Biochemist: The target is a response regulator receiver domain from Gulbenkiania: MSGWSGDGNTGMREEHTLRGASILVVDDDLDILELHKSVLEMEGYAVHTAASGSRALQVLDDIETPDLILLDFRMYDMTGVDFLARLEAEHPQLLDQTPVVFLTGMDSVPPSRAAGFIRKLTDLDRFIELVHEYASRRH

The starting design is a 67-residue minibinder: SEEERALRNIRILMGHLEFFSRRLERAIERGAPPEEIEELATVVRSLIRLGARKIQEAIEQKRRAAQ

Computed backbone of the complex, before any changes:
């Protein structure tokens, strides 16, 4: 039984919407990369892609800071932890602004500054739900 | 236009469905681990569901236009 009390039913307040929010998707499996790009674009996101960790770091030099990074944990050229270390060195403010979420085939990932993880090749409706949660204010 | 976008989305989903269905078939033929087969099957099932949803949306748009 869930309990709630003191609903924050205050007056309406205009907040920025996440319409057109941008996502960088990084995955060295090109078929999965294109699948995720397609379904997220259908949801209204602006999607950038990279097929390796090294390419993703280059892309980040060339685009405005994305609202979310989805990152394959085990890429051919580096792991997700390696990527975060490179990101901290090369883009020190980014992790303060942009959640990084791992895509993994396992039930857990090592501790890191990532915001969380999503099971790779999960149900696409579930994938979309989780992406919405991470791209927004985590409600 | 909205109609062109809807048709494009359906075409894209059907392409992914064809591709991942073939990937699933190859995994079964090669005796891939049950976990891999289940993961691919989950993707295929959700692509079918998403495609059906987009098709239904396109049908509803046509009905409203025809009154």
């Amino acid at each position: 039984m869930s309990g709630w009390s003191g609903d924050g039913n205050t007056g309406m307040r205009e907040e920025h919407t996440l319409r057109g929010a941008s996502i960088l998707v990084v995955d060295d499996d090109l078929d999965i990369l294109e699948l995720h790009k397609s379904v997220l674009e259908m949801e209204g996101y602006a999607v950038h892609t990279a097929a390796s960790g090294s390419r993703a770091l280059q892309v980040l030099d060339d685009i405005e800071t994305p609202d979310l990074i989805l990152l394959d944990f085990r890429m051919y050229d580096m792991t997700g932890v390696d990527f975060l270390a490179r990101l901290e060195a090369e883009h020190p403010q980014l992790l303060d602004q942009t959640p990084v979420v791992f895509l993994t085939g396992m039930d857990s990932v090592p501790p890191s500054r990532a915001a969380g993880f999503i099971r790779k090749l999960t149900d696409l409706d579930r994938f979309i739900e989780l992406v919405h949660e991470y791209a927004s204010r985590r409600h | 236009s909205e109609e062109e976008r809807a048709l494009r989305n359906i075409r894209i989903l059907m392409g992914h469905l064809e591709f991942f269905s073939r990937r699933l078939e190859r995994a079964i033929e090669r005796g891939a681990p049950p976990e891999e087969i289940e993961e691919l099957a989950t993707v295929v099932r959700s692509l079918i569901r998403l495609g059906a949803r987009k098709i239904q949306e396109a049908i509803e748009q046509k009905r409203r236009a025809a009154q």

How does it sit?

Structural biologist: All structures and binding changes here come from computation, not from experiments. The binder lays two helices against the target. Helix 1 runs from target M42, past S38 and L35, to the acidic D29 and D31. Helix 2 covers target L121 and L124 and forms salt bridges with D123 and D125.

Biochemist: Each step mutates the parent, the best design so far. What about N9S with L50E? N9 touches target M42, and L50 touches target L124.

Structural biologist: Predicted affinity decreases sharply, and the variant cannot be placed reliably on the target. Putting a charge against a leucine is a plausible cause, though N9S may contribute.

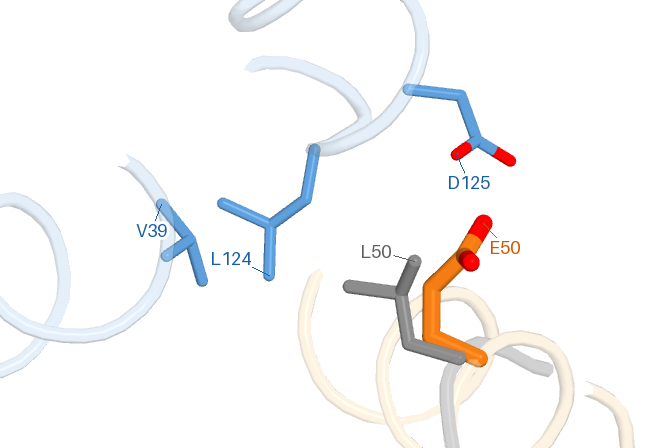
L50E near target V39, L124 and D125, overlaid on the parent's pose, with the old side chain gray, the new one orange and target residues blue. These views use one predicted model apiece and draw its polar contacts as dashes; the description keeps to bonds found in a majority of the models.

Biochemist: And I12E with E39F? I12 rests on target M42, and E39 on target L121.

Structural biologist: The pair is predicted to boost binding and becomes the parent. E12 keeps M42 and hydrogen-bonds to target S38, while F39 reaches target I32, K120 and L121. A ring probably suits that largely hydrophobic patch better than a carboxylate, but either mutation could be helping.

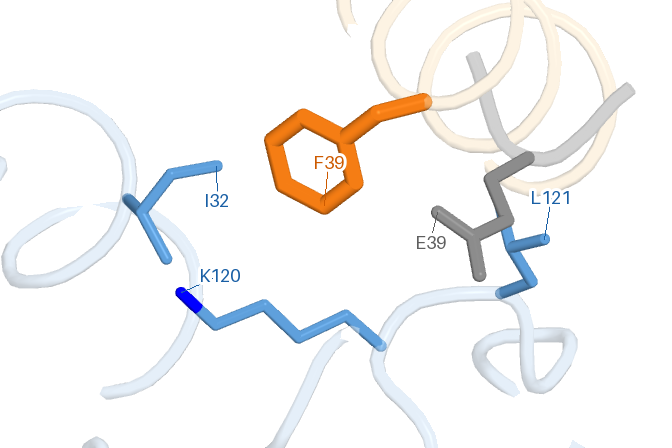
E39F beside target I32, K120 and L121.

Biochemist: Next come F39E, at that same patch, and K54R. K54 forms a salt bridge with target E43.

Structural biologist: This ranks far worse, and the pose shifts. R54 keeps the bridge and adds target M42, but E39 touches only L121. Losing the ring's packing is the likelier explanation.

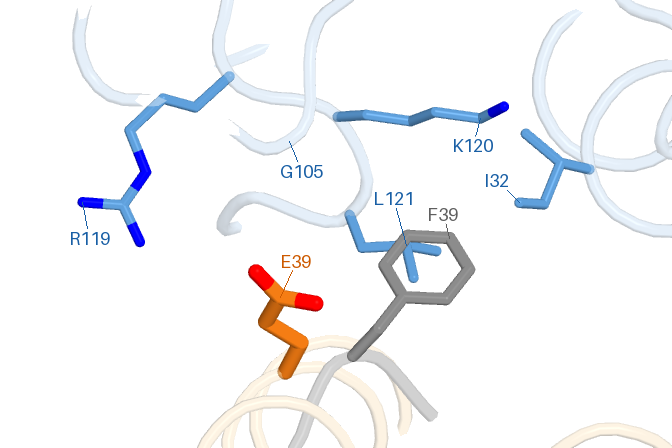
F39E among target I32, K120 and L121.

Biochemist: What of E12R with S46M? E12 contacts target S38 and M42; S46 lies against target D123 and L124.

Structural biologist: It is predicted to bind much worse. R12 adds a salt bridge with target E41, and M46 spreads across target L121 to L124, but binder E38 loses L121 and F39 loses K120. Methionine may be too bulky here, disturbing its neighbours' packing.

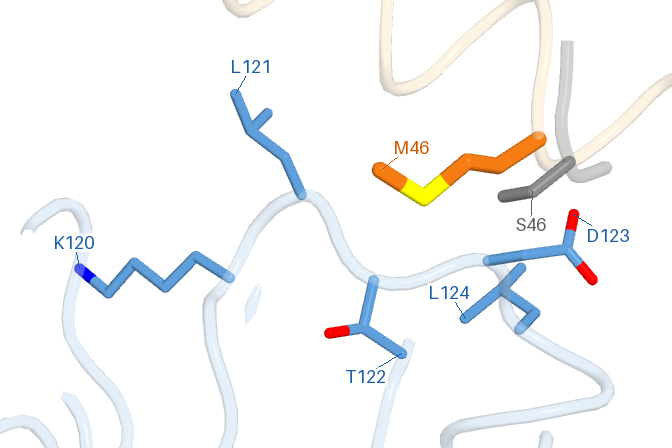
S46M against the target stretch from K120 to L124.

Biochemist: Take L47M with K54Y. L47 sits on target L35 and L124, and K54 pairs with target E43.

Structural biologist: That comes out far behind in the prediction. M47 touches the same leucines, while Y54 meets target M42 and trades the salt bridge for a hydrogen bond. Binder L13 loses M42. The missing charge or altered packing could be responsible.

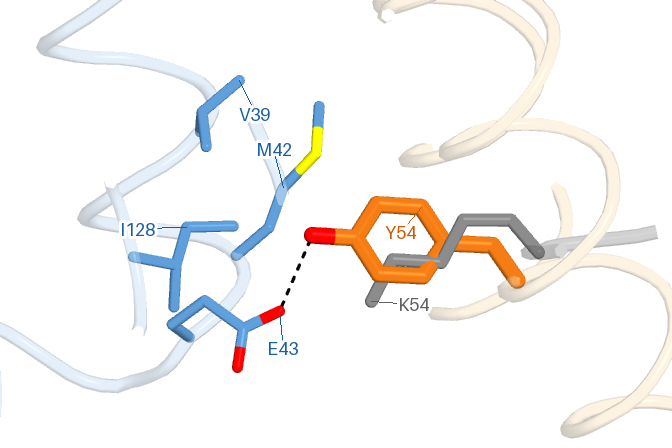
K54Y near target V39, M42 and E43.

Biochemist: How about E12Y with F39L? E12 meets target S38 and M42, and F39 spans target I32, K120 and L121.

Structural biologist: Predicted affinity decreases. Y12 keeps only M42, and L39 falls short of I32. Hydrophobicity may not suffice at 39 without reach, although the lost S38 hydrogen bond could also matter.

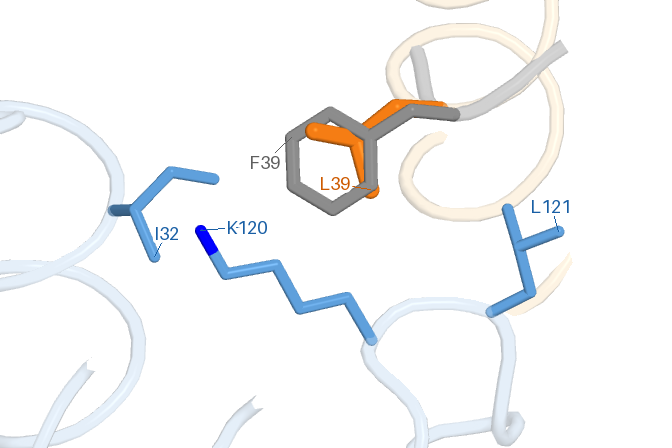
F39L beside target I32, K120 and L121.

Biochemist: And L13Y with H16M? L13 touches target M42; H16 lies on target L35 and hydrogen-bonds to S38.

Structural biologist: Together they are predicted to diminish binding greatly. Y13 stays on M42. M16 touches target S38 and V39 but gives up L35 and the hydrogen bond, suggesting that histidine's shape and polarity fit this spot.

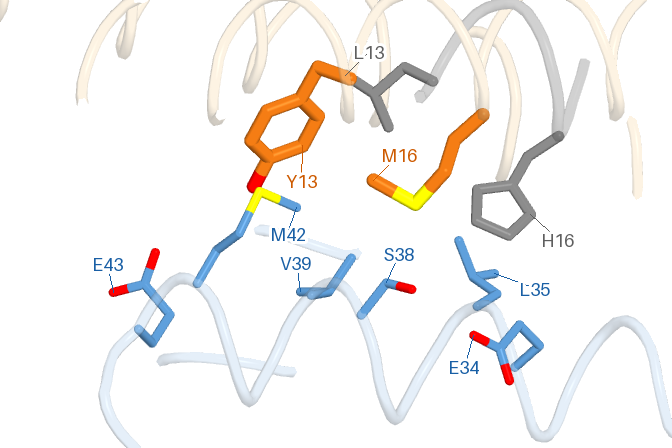
H16M and L13Y along the target helix bearing L35, S38, V39 and M42.

Biochemist: Consider S46F with R53Y. S46 adjoins target D123 and L124, and R53 bridges to target D125.

Structural biologist: The variant ranks much worse, with a shifted pose. F46 meets target V39 and L124, Y53 has no lasting contact, and binder L47 loses L124. Crowding at 46 and the lost charge pair are both plausible causes.

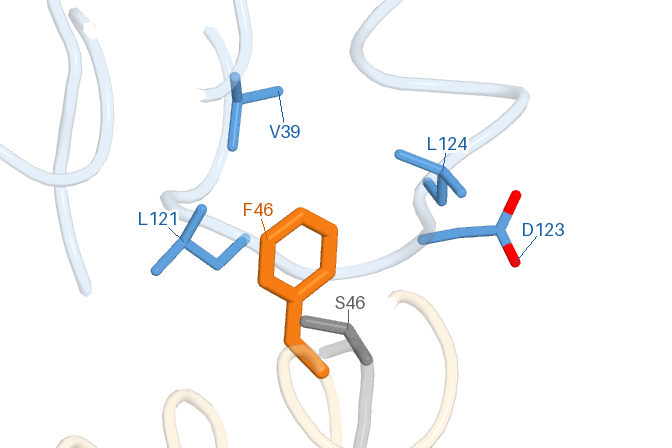
S46F among target V39, L121, D123 and L124.

Biochemist: What about G15A with F19K? G15 makes no consistent target contact, while F19 leans on target D31.

Structural biologist: This comes out ahead in the prediction and is the new parent. K19 forms a salt bridge with D31, probably a better match for an aspartate than a phenyl ring. A15 stays off the target but may steady the helix. Binder S46 regains a hydrogen bond to the target L124 backbone, and E12 lets go of S38.

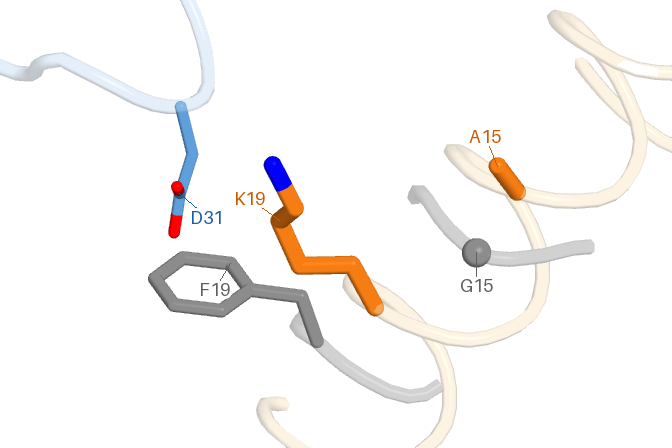
F19K and G15A, shown with target D31.

Biochemist: Then L13I with R64V? L13 rests on target M42, and R64 is away from the interface.

Structural biologist: Predicted affinity is essentially unchanged, so the parent stays. I13 still touches M42 and V64 remains clear of the target. A similar aliphatic side chain apparently serves at 13.

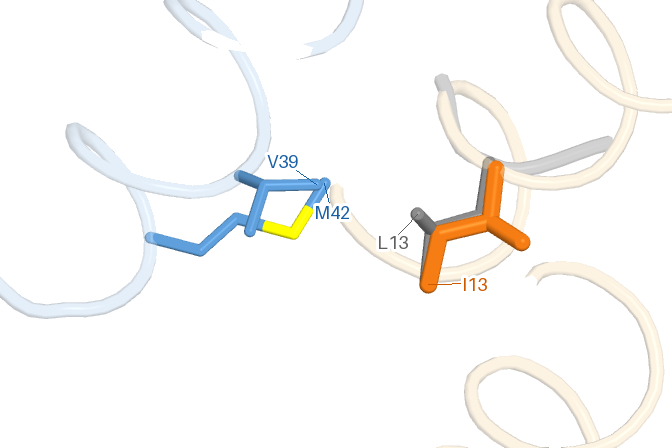
L13I near target V39 and M42.

Biochemist: And F20M with E57L? F20 covers target D31, I32 and L35; E57 has no regular partner on the target.

Structural biologist: It ranks about level and is not carried forward. M20 retains only D31, and L57 makes no stable contact. The ring at 20 seems less important than its contacts suggest.

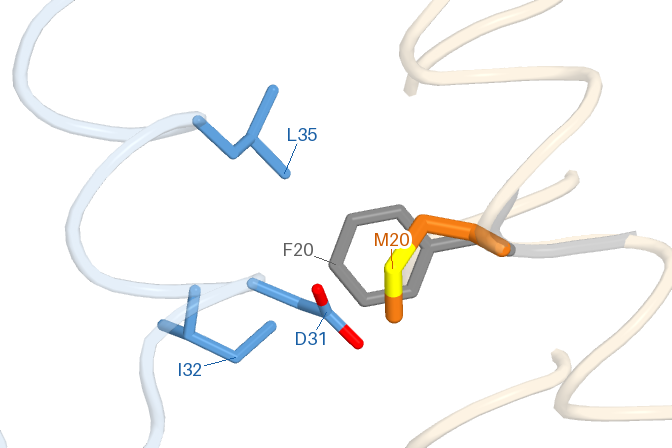
F20M beside target D31, I32 and L35.

Biochemist: What happens with K19Y and E38H? K19 pairs with target D31, and E38 touches target L121.

Structural biologist: Predicted affinity decreases steeply. H38 keeps L121, while Y19 offers D31 a hydrogen bond in place of the salt bridge. That points toward the charge at 19, without clearing E38H.

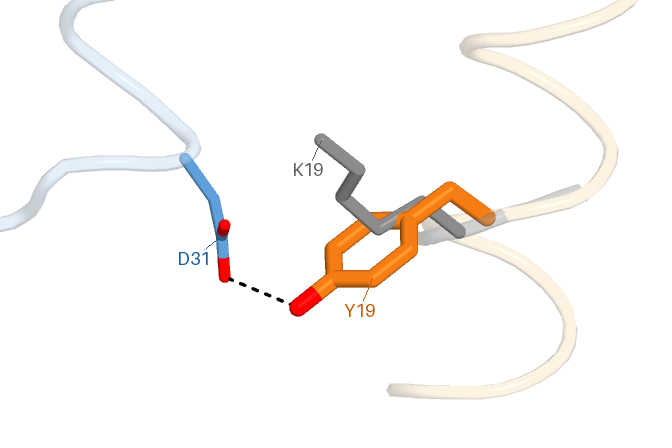
K19Y facing target D31.

Biochemist: How about F20Y with R53N? F20 lies over target D31, I32 and L35, and R53 pairs with target D125.

Structural biologist: This is predicted to bind far worse. Y20 hydrogen-bonds to the backbone of D31 and I32, binder L47 loses L35, and N53 only grazes D125. Both replacements of R53 remove its salt bridge, a likely cost, though the added hydroxyl may also fit poorly.

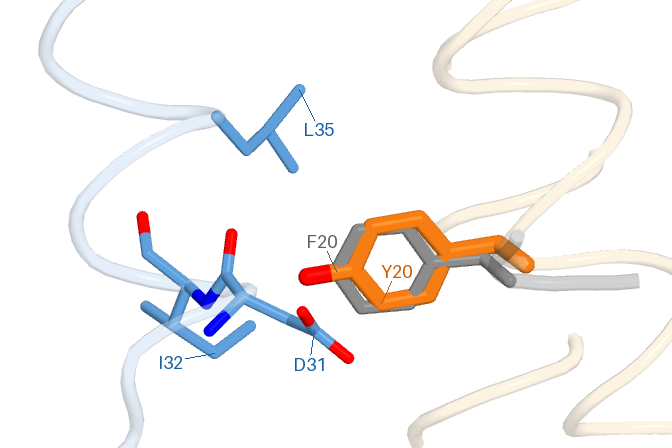
F20Y beside target D31, I32 and L35.

Biochemist: Take K19F with R45L. K19 bridges to target D31; R45 has no settled target contact.

Structural biologist: The pair ranks worse. F19 touches D31 without a salt bridge, and L45 stays off the target. With alanine still at 15, this strengthens the inference that lysine at 19 helps.

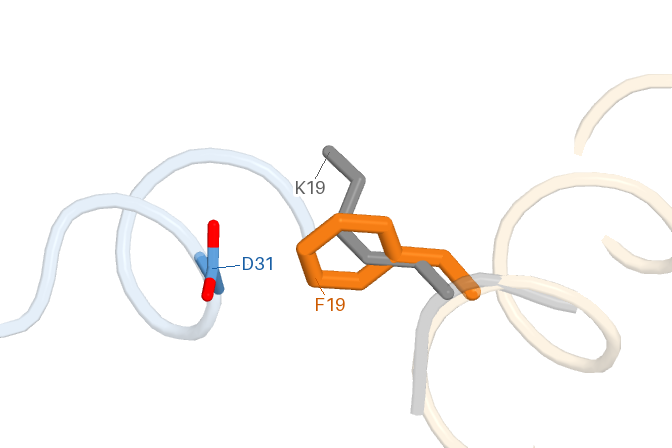
K19F facing target D31.

Biochemist: And E2G with F20L? E2 lies outside the interface, while F20 contacts target D31, I32 and L35.

Structural biologist: The prediction hardly moves, and the parent stands. G2 stays clear and L20 merely brushes those residues. Binder V43 now reaches I32, perhaps compensating.

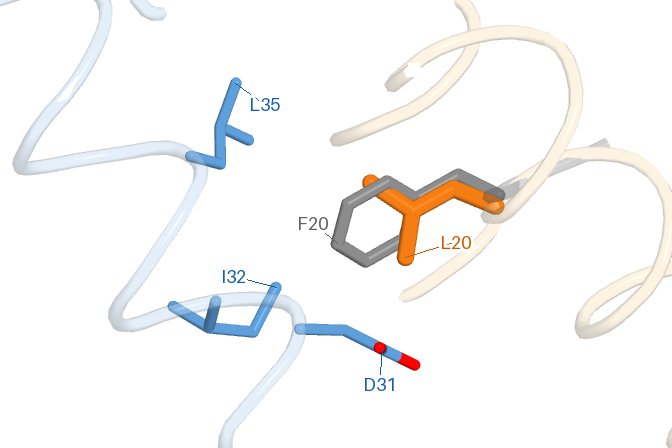
F20L near target D31, I32 and L35.

Biochemist: What about E2Y with F20L, replacing the same noncontacting glutamate and the ring over target D31, I32 and L35?

Structural biologist: Again it ranks about the same and is not kept. Y2 makes no persistent contact, L20 sits loosely and binder V43 reaches I32. Position 2 appears to matter little.

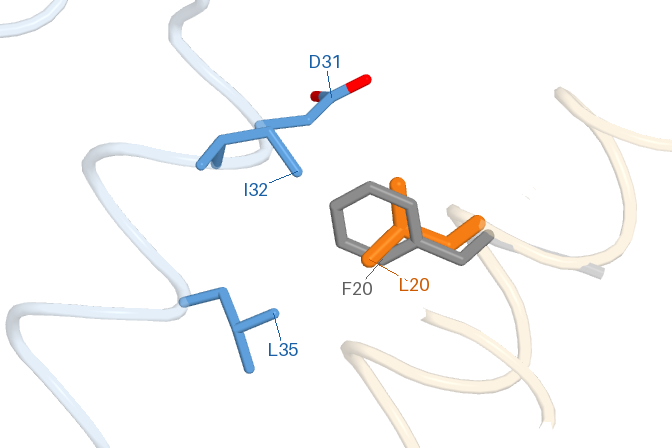
F20L, from the E2Y variant, near target D31, I32 and L35.

Biochemist: Which design is best overall?

Structural biologist: The one carrying I12E, G15A, F19K and E39F. It ranks far better than the start, with a confidently predicted interface. Its sequence is: SEEERALRNIRELMAHLEKFSRRLERAIERGAPPEEIEFLATVVRSLIRLGARKIQEAIEQKRRAAQ

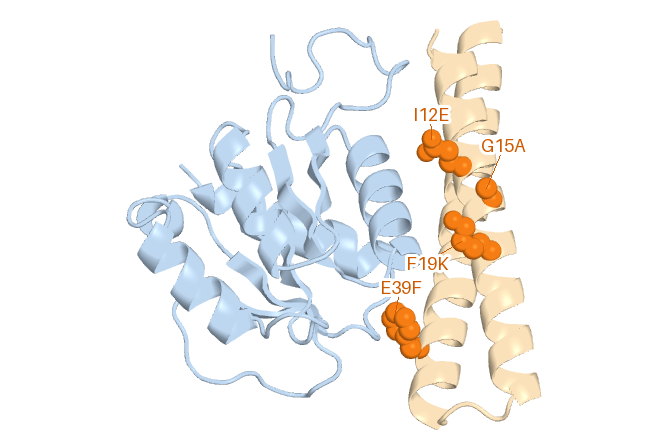
The whole final complex, with the target pale blue, the binder pale orange and side chains that differ from the start as orange spheres.

Biochemist: So what does this target want from a binder?

Structural biologist: Mutations came in pairs, so individual roles are inferred. The predictions favor a hydrophobic centre bordered by positive charges. Binder L47 and L50 cover target L35, V39 and L124, while F39 provides a large ring by target I32 and K120. Leucine or isoleucine at 13 meets target M42, alongside N9 and E12, and H16 hydrogen-bonds to target S38.

Around the edge, binder K19 pairs with target D31, R53 with D125 and K54 with E43. R23 and R49 bridge to the target's aspartates too, but were never varied. Position 46 seems to need a small polar side chain, whereas 20 accepts phenylalanine, methionine or leucine.

The predictions argue against acidic residues at 39 or 50, bulk at 46, losing the histidine at 16, and neutral replacements at 19, 53 or 54.